Designing a minibinder for the edge of a type A sorting domain

The target is a T9SS type A sorting domain-containing protein from Flavobacteriales bacterium, and the binder is a 93-residue minibinder.

Target sequence: MKRTLPHLLRSVSLLSLLAISAPAFSGSGECKTTANMNVQCSRASALLQIHVGNCKKIGKVVMQITDTQGRVLYREEGKAMTGELVRRLDKGVFPRGTHTLTVVAKDFAITQRFTIE

Starting binder sequence: QEIEELEKIFTEDDEYIYHMDLYREKDPDDPSKTIYEIDAYVYDKKDPSERVIYNGVYSMMDKLIKEGKTIEEAVEIIKEKIRKLIEEDEEEQ

Folding the sequences together gives this model.
């Protein structure tokens, strides 16, 4: 702790006699992973499967699927009540070709390409 | 490892509409075992924008079926869990 800006730090534990070696404030709750997304679009399946994982509640979310020209083919707004969102869509409602799935929440945004053959 | 849709269940109560899709797949780590999953897409009847409420109860179906519940019993239990999650989220507002 050699380069601390003293005017920015406000977290102090004053009541613990056992806090002699107190670490830096750890109020993060240990959620260090970034959000992740898995998009499955297998030829063998009629489903487009979307799985988003986050260590905290996802909350408000917007999902969009666009084509290569940026046209919105699908848009869904919602709220995920936990850190997990699973959405399964009928693959057949989308044209063949390359698409982009974008998922935007308060704490993250993930974009992933996929192809419908 | 193909996932199979078994049933689409459309149900409601006074406040919500439930679109529930029941799936079955083989466990990727043990192909002799079957995993059941349910997706629930929930719509609030008072929300004219038709925003989707996603829940995190996908694996509850497998647990309930393996405990001996019927599909109908499991669905009602899951709907109740979903309502509680919605209430808890609203109280955190």

The structures of the complexes were computed, and so was every verdict on binding drawn from them; nothing here was measured.

The first design carried three replacements, V52P, N55F and Y58N. In the binder's loop, V52 touched the target's E76 and shared backbone hydrogen bonds with E77 and K79. N55, on strand 4, only grazed M81 and T82. Y58, at the start of helix 1, lay against E84 and V86 and hydrogen-bonded to the backbone of V86. The design is predicted to improve binding, and all three replacements were kept. P52 retained the backbone bond with K79, F55 now lay against M81, and the backbone of N58 bonded to E84. Elsewhere, the binder's E2 gained a hydrogen bond to S42. A likely contributor is F55, whose nonpolar ring suits a methionine better than asparagine does.

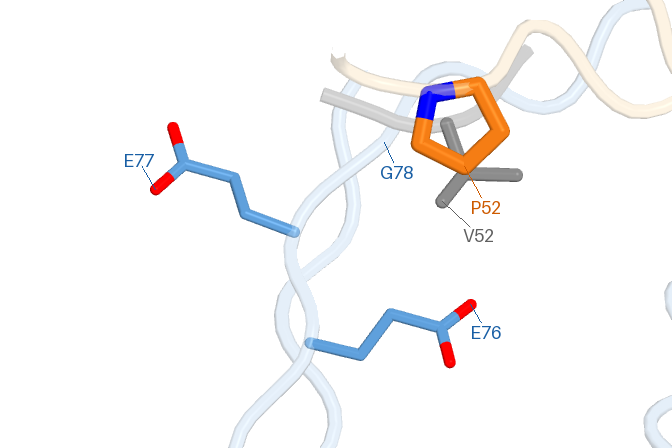
V52P near the target's E76, E77 and G78, with the old side chain in gray, the new one in orange and the target's residues in blue. In every panel, a dashed line is a polar contact in that particular model; the text goes by what most predictions agree on, which may be fewer bonds.

The next design combined E2A, E37L, R51Y and L85H. E2 bonded to the target's S42; E37, on strand 3, formed a salt bridge with R88; R51, in the loop, rested on E77; and L85, on helix 2, hardly reached M81 and T82. Predicted binding was far weaker, so the best design so far stood. Y51 covered E77 and G78, but A2 lost the bond to S42 and L37 kept only nonpolar contact with R88. The binder also shifted on the target. Losing a negative charge opposite R88 may have contributed.

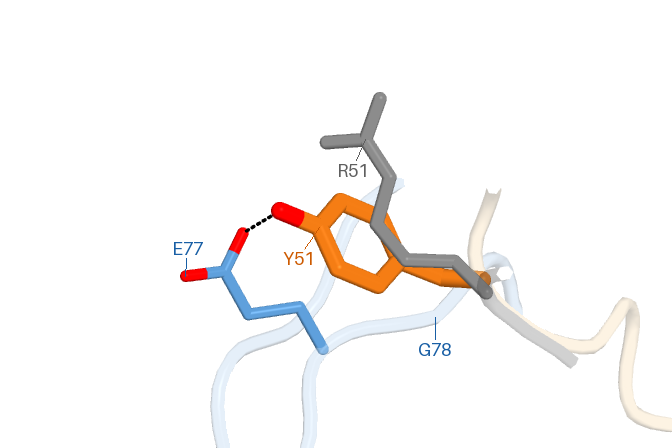
R51Y near the target's E77 and G78, with the old binder laid onto the new pose.

Another design brought together Y23F, E37F, Y54G and D89E. Y23, on strand 2, touched R88, and E37 paired with the same arginine. Y54, on strand 4, was widely buried among target residues including V61, K79, A80 and L85, and hydrogen-bonded to E76. D89, on helix 2, made salt bridges with K57 and K79. The design is predicted to impair binding severely, and none of it was kept. The binder could no longer be placed reliably, so its new contacts cannot be read. Glycine has no side chain to replace the tyrosine's, which may be part of the reason.

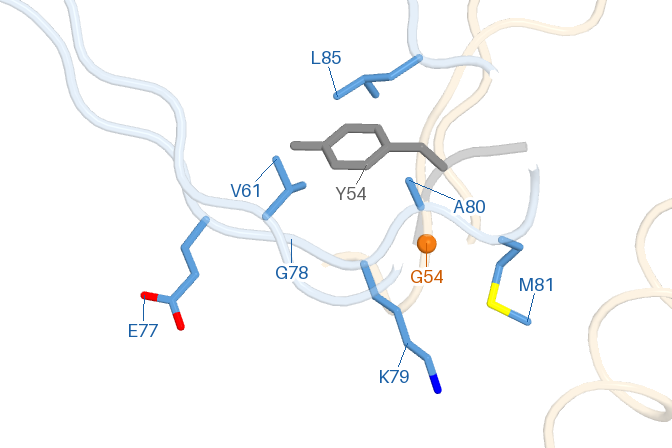
Y54G near the target's V61, G78, K79, A80 and L85, with the variant laid onto the earlier design's pose.

I3V, I53Y and D89Y were then tried together. I3, on strand 1, touched the target's L47 and R88; I53, on strand 4, touched M81; and D89 held its salt bridges with K57 and K79. Predicted binding was weaker, and the replacements were dropped. V3 reached only L47, as might be expected of a smaller side chain. Y53 touched K79 and M81, while Y89 exchanged both salt bridges for contact with K57, K79 and M81. The contacts do not show which replacement was responsible.

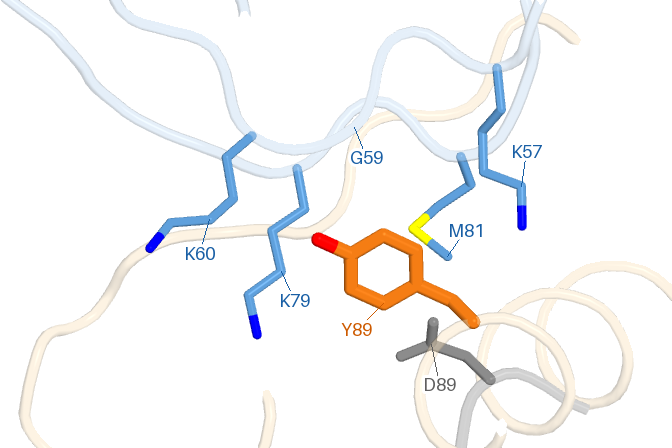
D89Y near the target's K57, K79 and M81, with the old binder laid onto the new pose.

The following design held I3M, Y23Q, L85F and E92D. I3 touched L47 and R88, Y23 touched R88, L85 was at the margin near M81 and T82, and E92, on helix 2, was just within reach of K57. This design is predicted to bind far more weakly than the best design so far, which remained in place. Its position on the target was too uncertain for any new contact to be trusted, so the contacts offer no explanation.

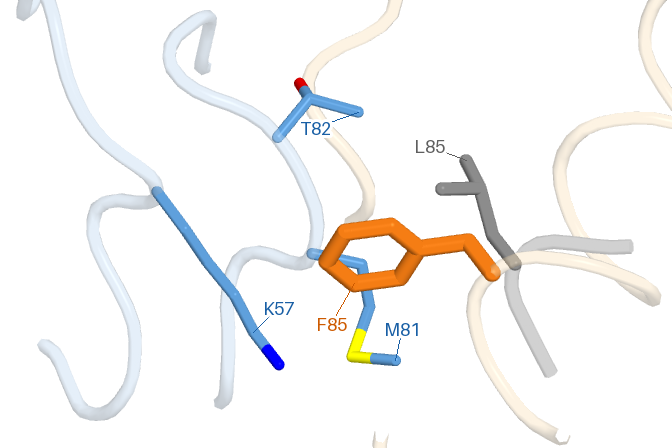
L85F near the target's K57, M81 and T82, with the variant laid onto the earlier design's pose.

Next came I3T, R51Y, V57I and N58I. I3 touched L47 and R88, R51 rested on E77, and V57 and N58 each made a backbone hydrogen bond to the target's E84. The design is predicted to impair binding greatly, and it was set aside. T3 kept R88 but lost L47; Y51 bonded to E77; I57 kept its backbone bond and added contact with E84 and V86. I58 touched nothing steadily, and the binder shifted. A nonpolar side chain at position 58 may sit less well beside the acidic E84 than asparagine.

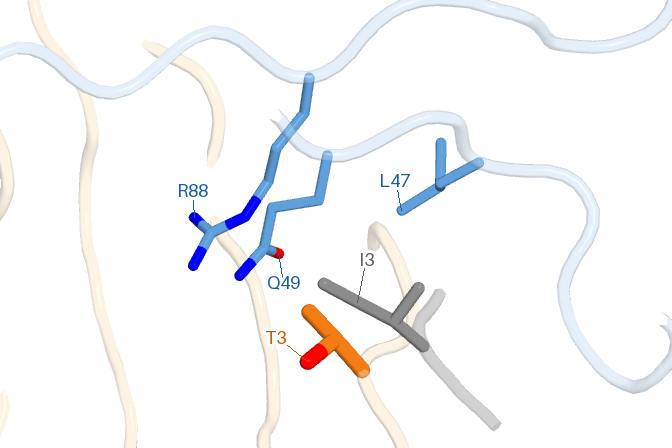
I3T near the target's L47, Q49 and R88, with the old binder laid onto the new pose.

In the design with E25R, E37W, D39V and Y54F, the changes ran across strands 2, 3 and 4. E25 had only slight contact with Q49, E37 and D39 both formed salt bridges with R88, and Y54 combined broad contact with a hydrogen bond to E76. Predicted binding was much weaker, and the earlier residues stayed. R25 found no contact, W37 moved onto Q49, and V39 touched R88 without pairing with it. F54 kept its backbone bonds but lost E76. With the binder also shifted, the removal of both acids facing R88 is a plausible part of the cause.

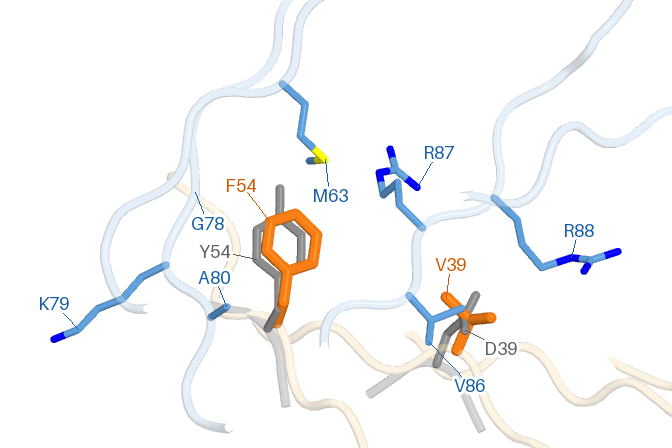
Y54F and D39V near the target's M63, K79, A80, R87 and R88.

E2L, I3W and F55N made up another design. E2 bonded to S42, I3 touched L47 and R88, and F55 covered M81. The design is predicted to impair binding, and the best design so far was unchanged. L2 only skimmed A44, W3 kept L47 but not R88, and N55 had no lasting contact. The return of a polar asparagine opposite M81 probably did not help.

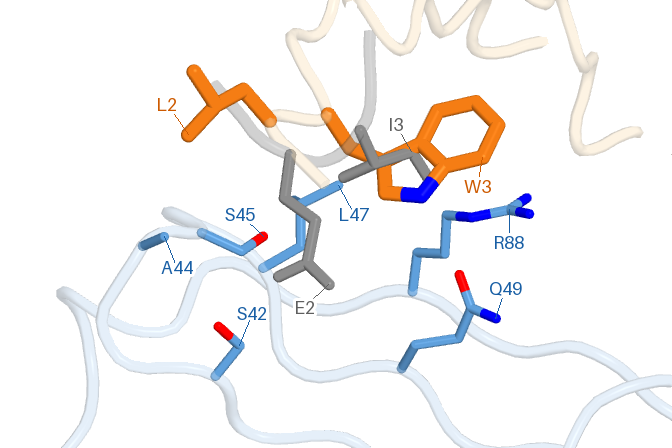
I3W and E2L near the target's S42, A44, L47 and R88.

The next set was E2D, R51E, S59K and I78L. E2 bonded to S42, R51 rested on E77, and S59, on helix 1, hydrogen-bonded to E84 through both backbone and side chain. I78, on helix 2, touched nothing on the target. Predicted binding was about the same, so these replacements were not carried forward. D2 lost S42, K59 kept only the backbone bond and lay against E84, and L78 remained out of contact. E51 formed a salt bridge with K60 but also sat close to the like-charged E77, so gain and cost may have roughly cancelled.

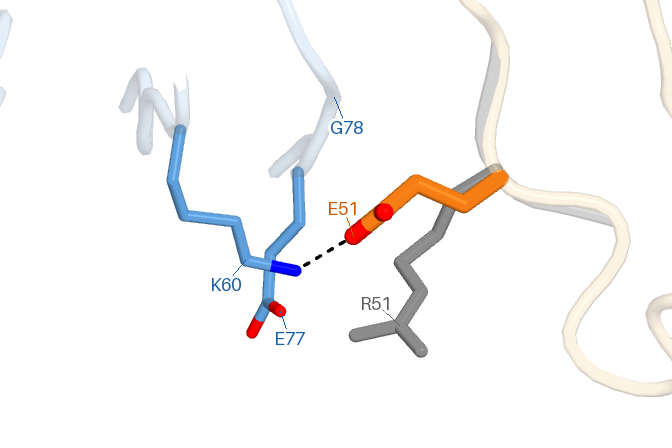
R51E near the target's K60, E77 and G78.

R51E appeared again, this time with H19V, E25Q and Y41I. H19 and Y41, on strands 2 and 3, had no steady contact, E25 grazed Q49, and R51 rested on E77. Predicted binding was stronger, and all four replacements were carried forward. E51 paired with K60 despite its closeness to E77, Q25 hydrogen-bonded to Q49, and I41 just met R87. V19 touched nothing. E37 also gained a hydrogen bond to H51. The opposite charges of E51 and K60 may have helped, but the replacements were not separated.

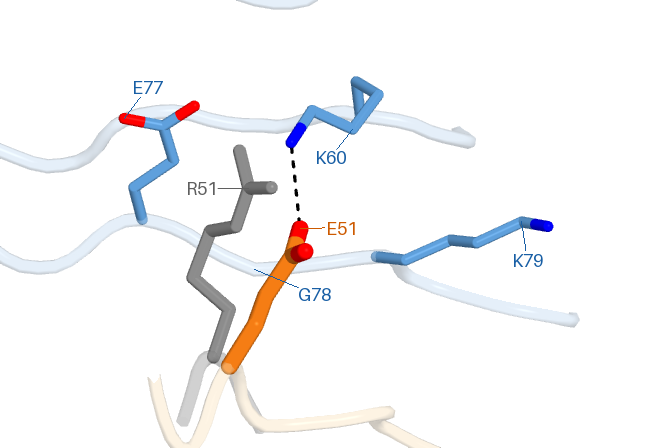
R51E near the target's K60, E77, G78 and K79.

From this new best, a design was made with E51R, N58F, L85E and D89L. E51 paired with K60, N58 made its backbone bond to E84, L85 lay at the margin near M81 and T82, and D89 paired with K57 and K79. The design is predicted to impair binding severely, and the replacements were discarded. The binder settled in a different position, where none of the four new residues had a steady contact. Removing two acids that had faced lysines may have favored that change.

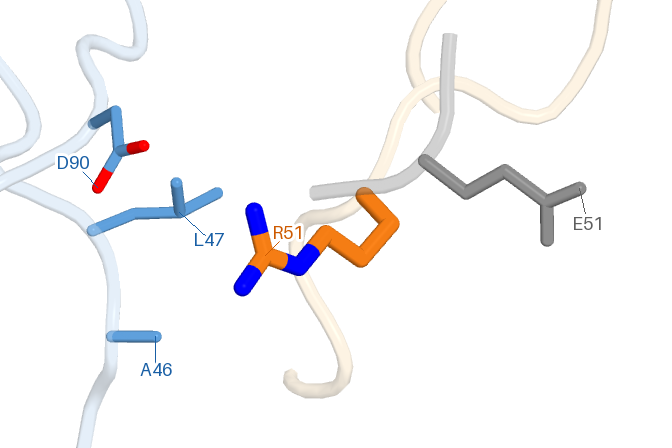
E51R near the target's A46, L47 and D90, with the old binder laid onto the new pose.

I3N, D29L, N58K and S59Y came next. I3 now touched L47 and Q49, D29, in a loop, touched nothing, and N58 and S59 both bonded to E84. Predicted binding was essentially unchanged, and the best design so far was retained. N3, L29 and Y59 had no steady contact, while K58 kept the backbone bond. The binder's L6 took up contact with L47 and R88, and E4 bonded to S45, but Q25 and E37 lost their bonds to Q49 and H51. These gains and losses may have balanced.

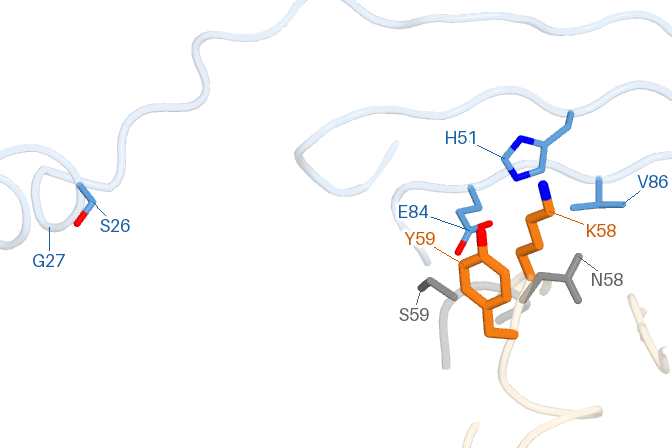
N58K and S59Y near the target's H51, E84 and V86.

Another design joined I3S, E51H and P52F. I3 touched L47 and Q49, E51 paired with K60, and P52 lay on E77 and G78 while sharing a backbone bond with K79. Predicted binding was far weaker, and nothing was kept. S3 and H51 made no steady contact; F52 moved to E76 but preserved the backbone bond. Histidine cannot supply glutamate's negative charge opposite K60, a likely part of the loss.

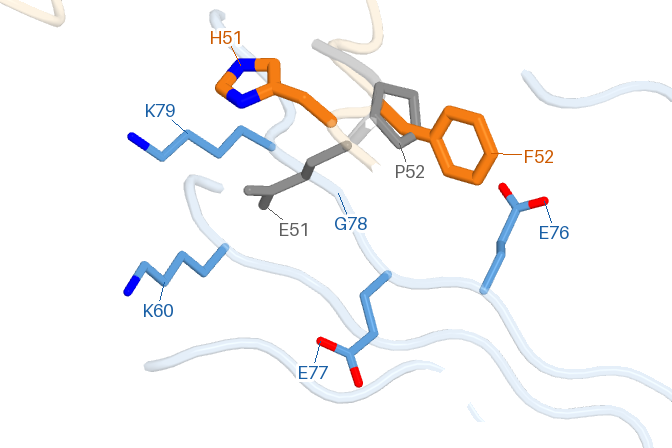
P52F and E51H near the target's K60, E76, E77 and K79.

E2P, P28A, D39K and P52I were tested together. E2 bonded to S42, P28, in a loop, had no contact, D39 paired with R88, and P52 lay on E77 and G78 with its backbone bonded to K79. This design is predicted to impair binding greatly, and it was rejected. P2 lost S42, A28 only brushed S45, and I52 touched K79 without the backbone bond, which the neighboring I53 took over. K39 paired with E76 but came close to R87. A positive charge is probably a poor fit beside R87 and R88, though the binder had also shifted.

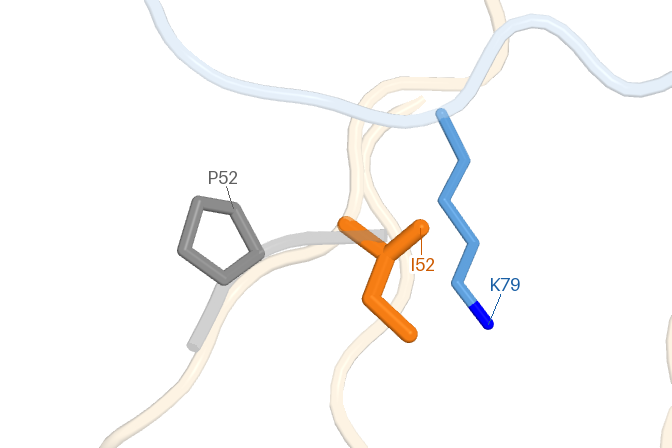
P52I near the target's K79, with the old binder laid onto the new pose.

The design with I17K, I38V and N58Y changed two strand residues, I17 and I38, that did not touch the target, along with N58 and its backbone bond to E84. Predicted binding was much weaker, and the best design so far held. K17 and V38 still touched nothing. Y58 lay against E84 and V86 but lost the backbone bond, while the binder shifted and Q25 and E37 lost their bonds to Q49 and H51. The contacts do not reveal which replacement set this off.

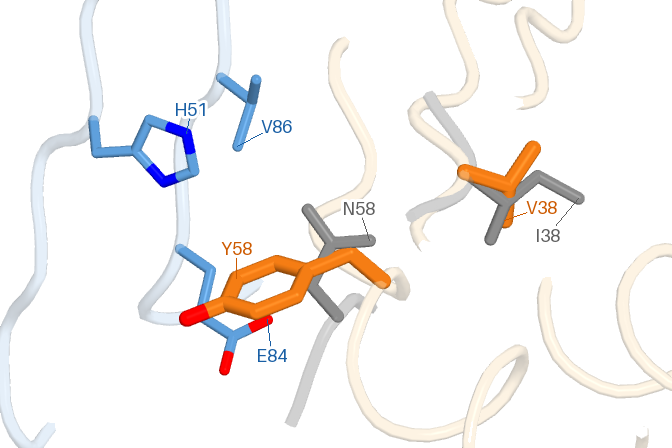
N58Y and I38V near the target's H51, E84 and V86.

D29N, I53M, V57L and D89Y formed the next design. D29 had no contact, I53 touched M81, V57 made a backbone bond to E84, and D89 paired with K57 and K79. The design is predicted to improve binding, and all four replacements were adopted. N29 stayed out of contact, M53 still covered M81, and L57 exchanged its backbone bond for contact with T82. Y89 lay on K79 and M81, and the binder's E50 formed a new salt bridge with K79. That new pairing may have offset part of the charge lost with D89.

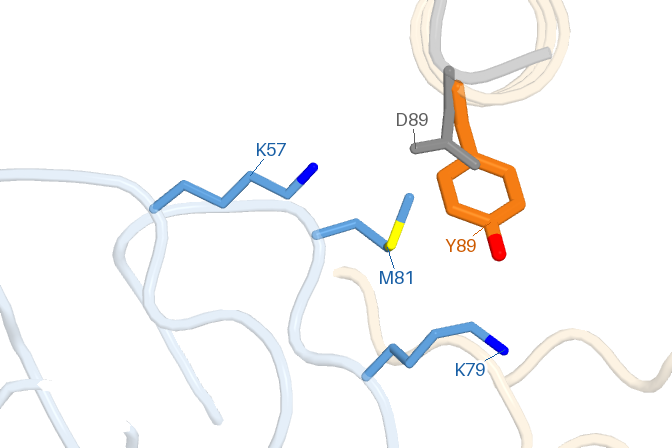
D89Y near the target's K57, K79 and M81.

This was the best design overall, and its predicted binding is far stronger than that of the starting design.

Final binder sequence: QEIEELEKIFTEDDEYIYVMDLYRQKDPNDPSKTIYEIDAIVYDKKDPSEEPMYFGLNSMMDKLIKEGKTIEEAVEIIKEKIRKLIEEYEEEQ

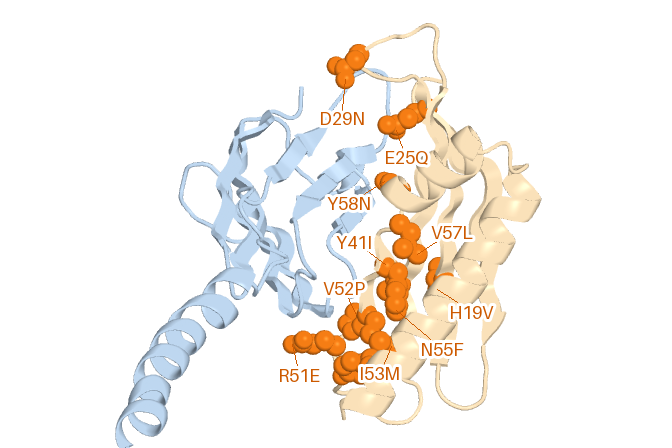
The whole final complex, with the target in pale blue, the binder in pale orange and the side chains that differ from the start shown as orange spheres.

What this target appears to want is a binder that matches its charges around a nonpolar center. The predictions favor acids at binder positions 37 and 39, facing the target's R88; every design that replaced either one was predicted to be far weaker, though always alongside other changes. Position 51 favors glutamate, which can pair with K60. That replacement was neutral in one combination and part of an improvement in another, while arginine or histidine put there later accompanied large losses.

Y54 is best left as tyrosine, since it joins broad contact with a hydrogen bond to E76, and both phenylalanine and glycine came with large losses. Around M81, the predictions favor nonpolar side chains: phenylalanine at 55 and methionine at 53. Tyrosine at 89 also belongs to the best design, but it appeared in a weaker one too, so its value seems to depend on its surroundings. Proline at 52 is the favored choice over phenylalanine or isoleucine. At 58, asparagine is favored, with its backbone bonded to E84; lysine was tolerated, whereas isoleucine, phenylalanine and tyrosine all appeared in much weaker designs.

Isoleucine at 3 and glutamate at 2 were never improved upon, although each had a replacement that was tolerated in one combination. The main things to avoid are a positive charge near R87 and R88, the loss of the acids facing R88 and K60, and polar side chains opposite M81. Because most replacements were tested in groups, these are preferences to test one at a time, and whether any of these designs truly binds remains unknown.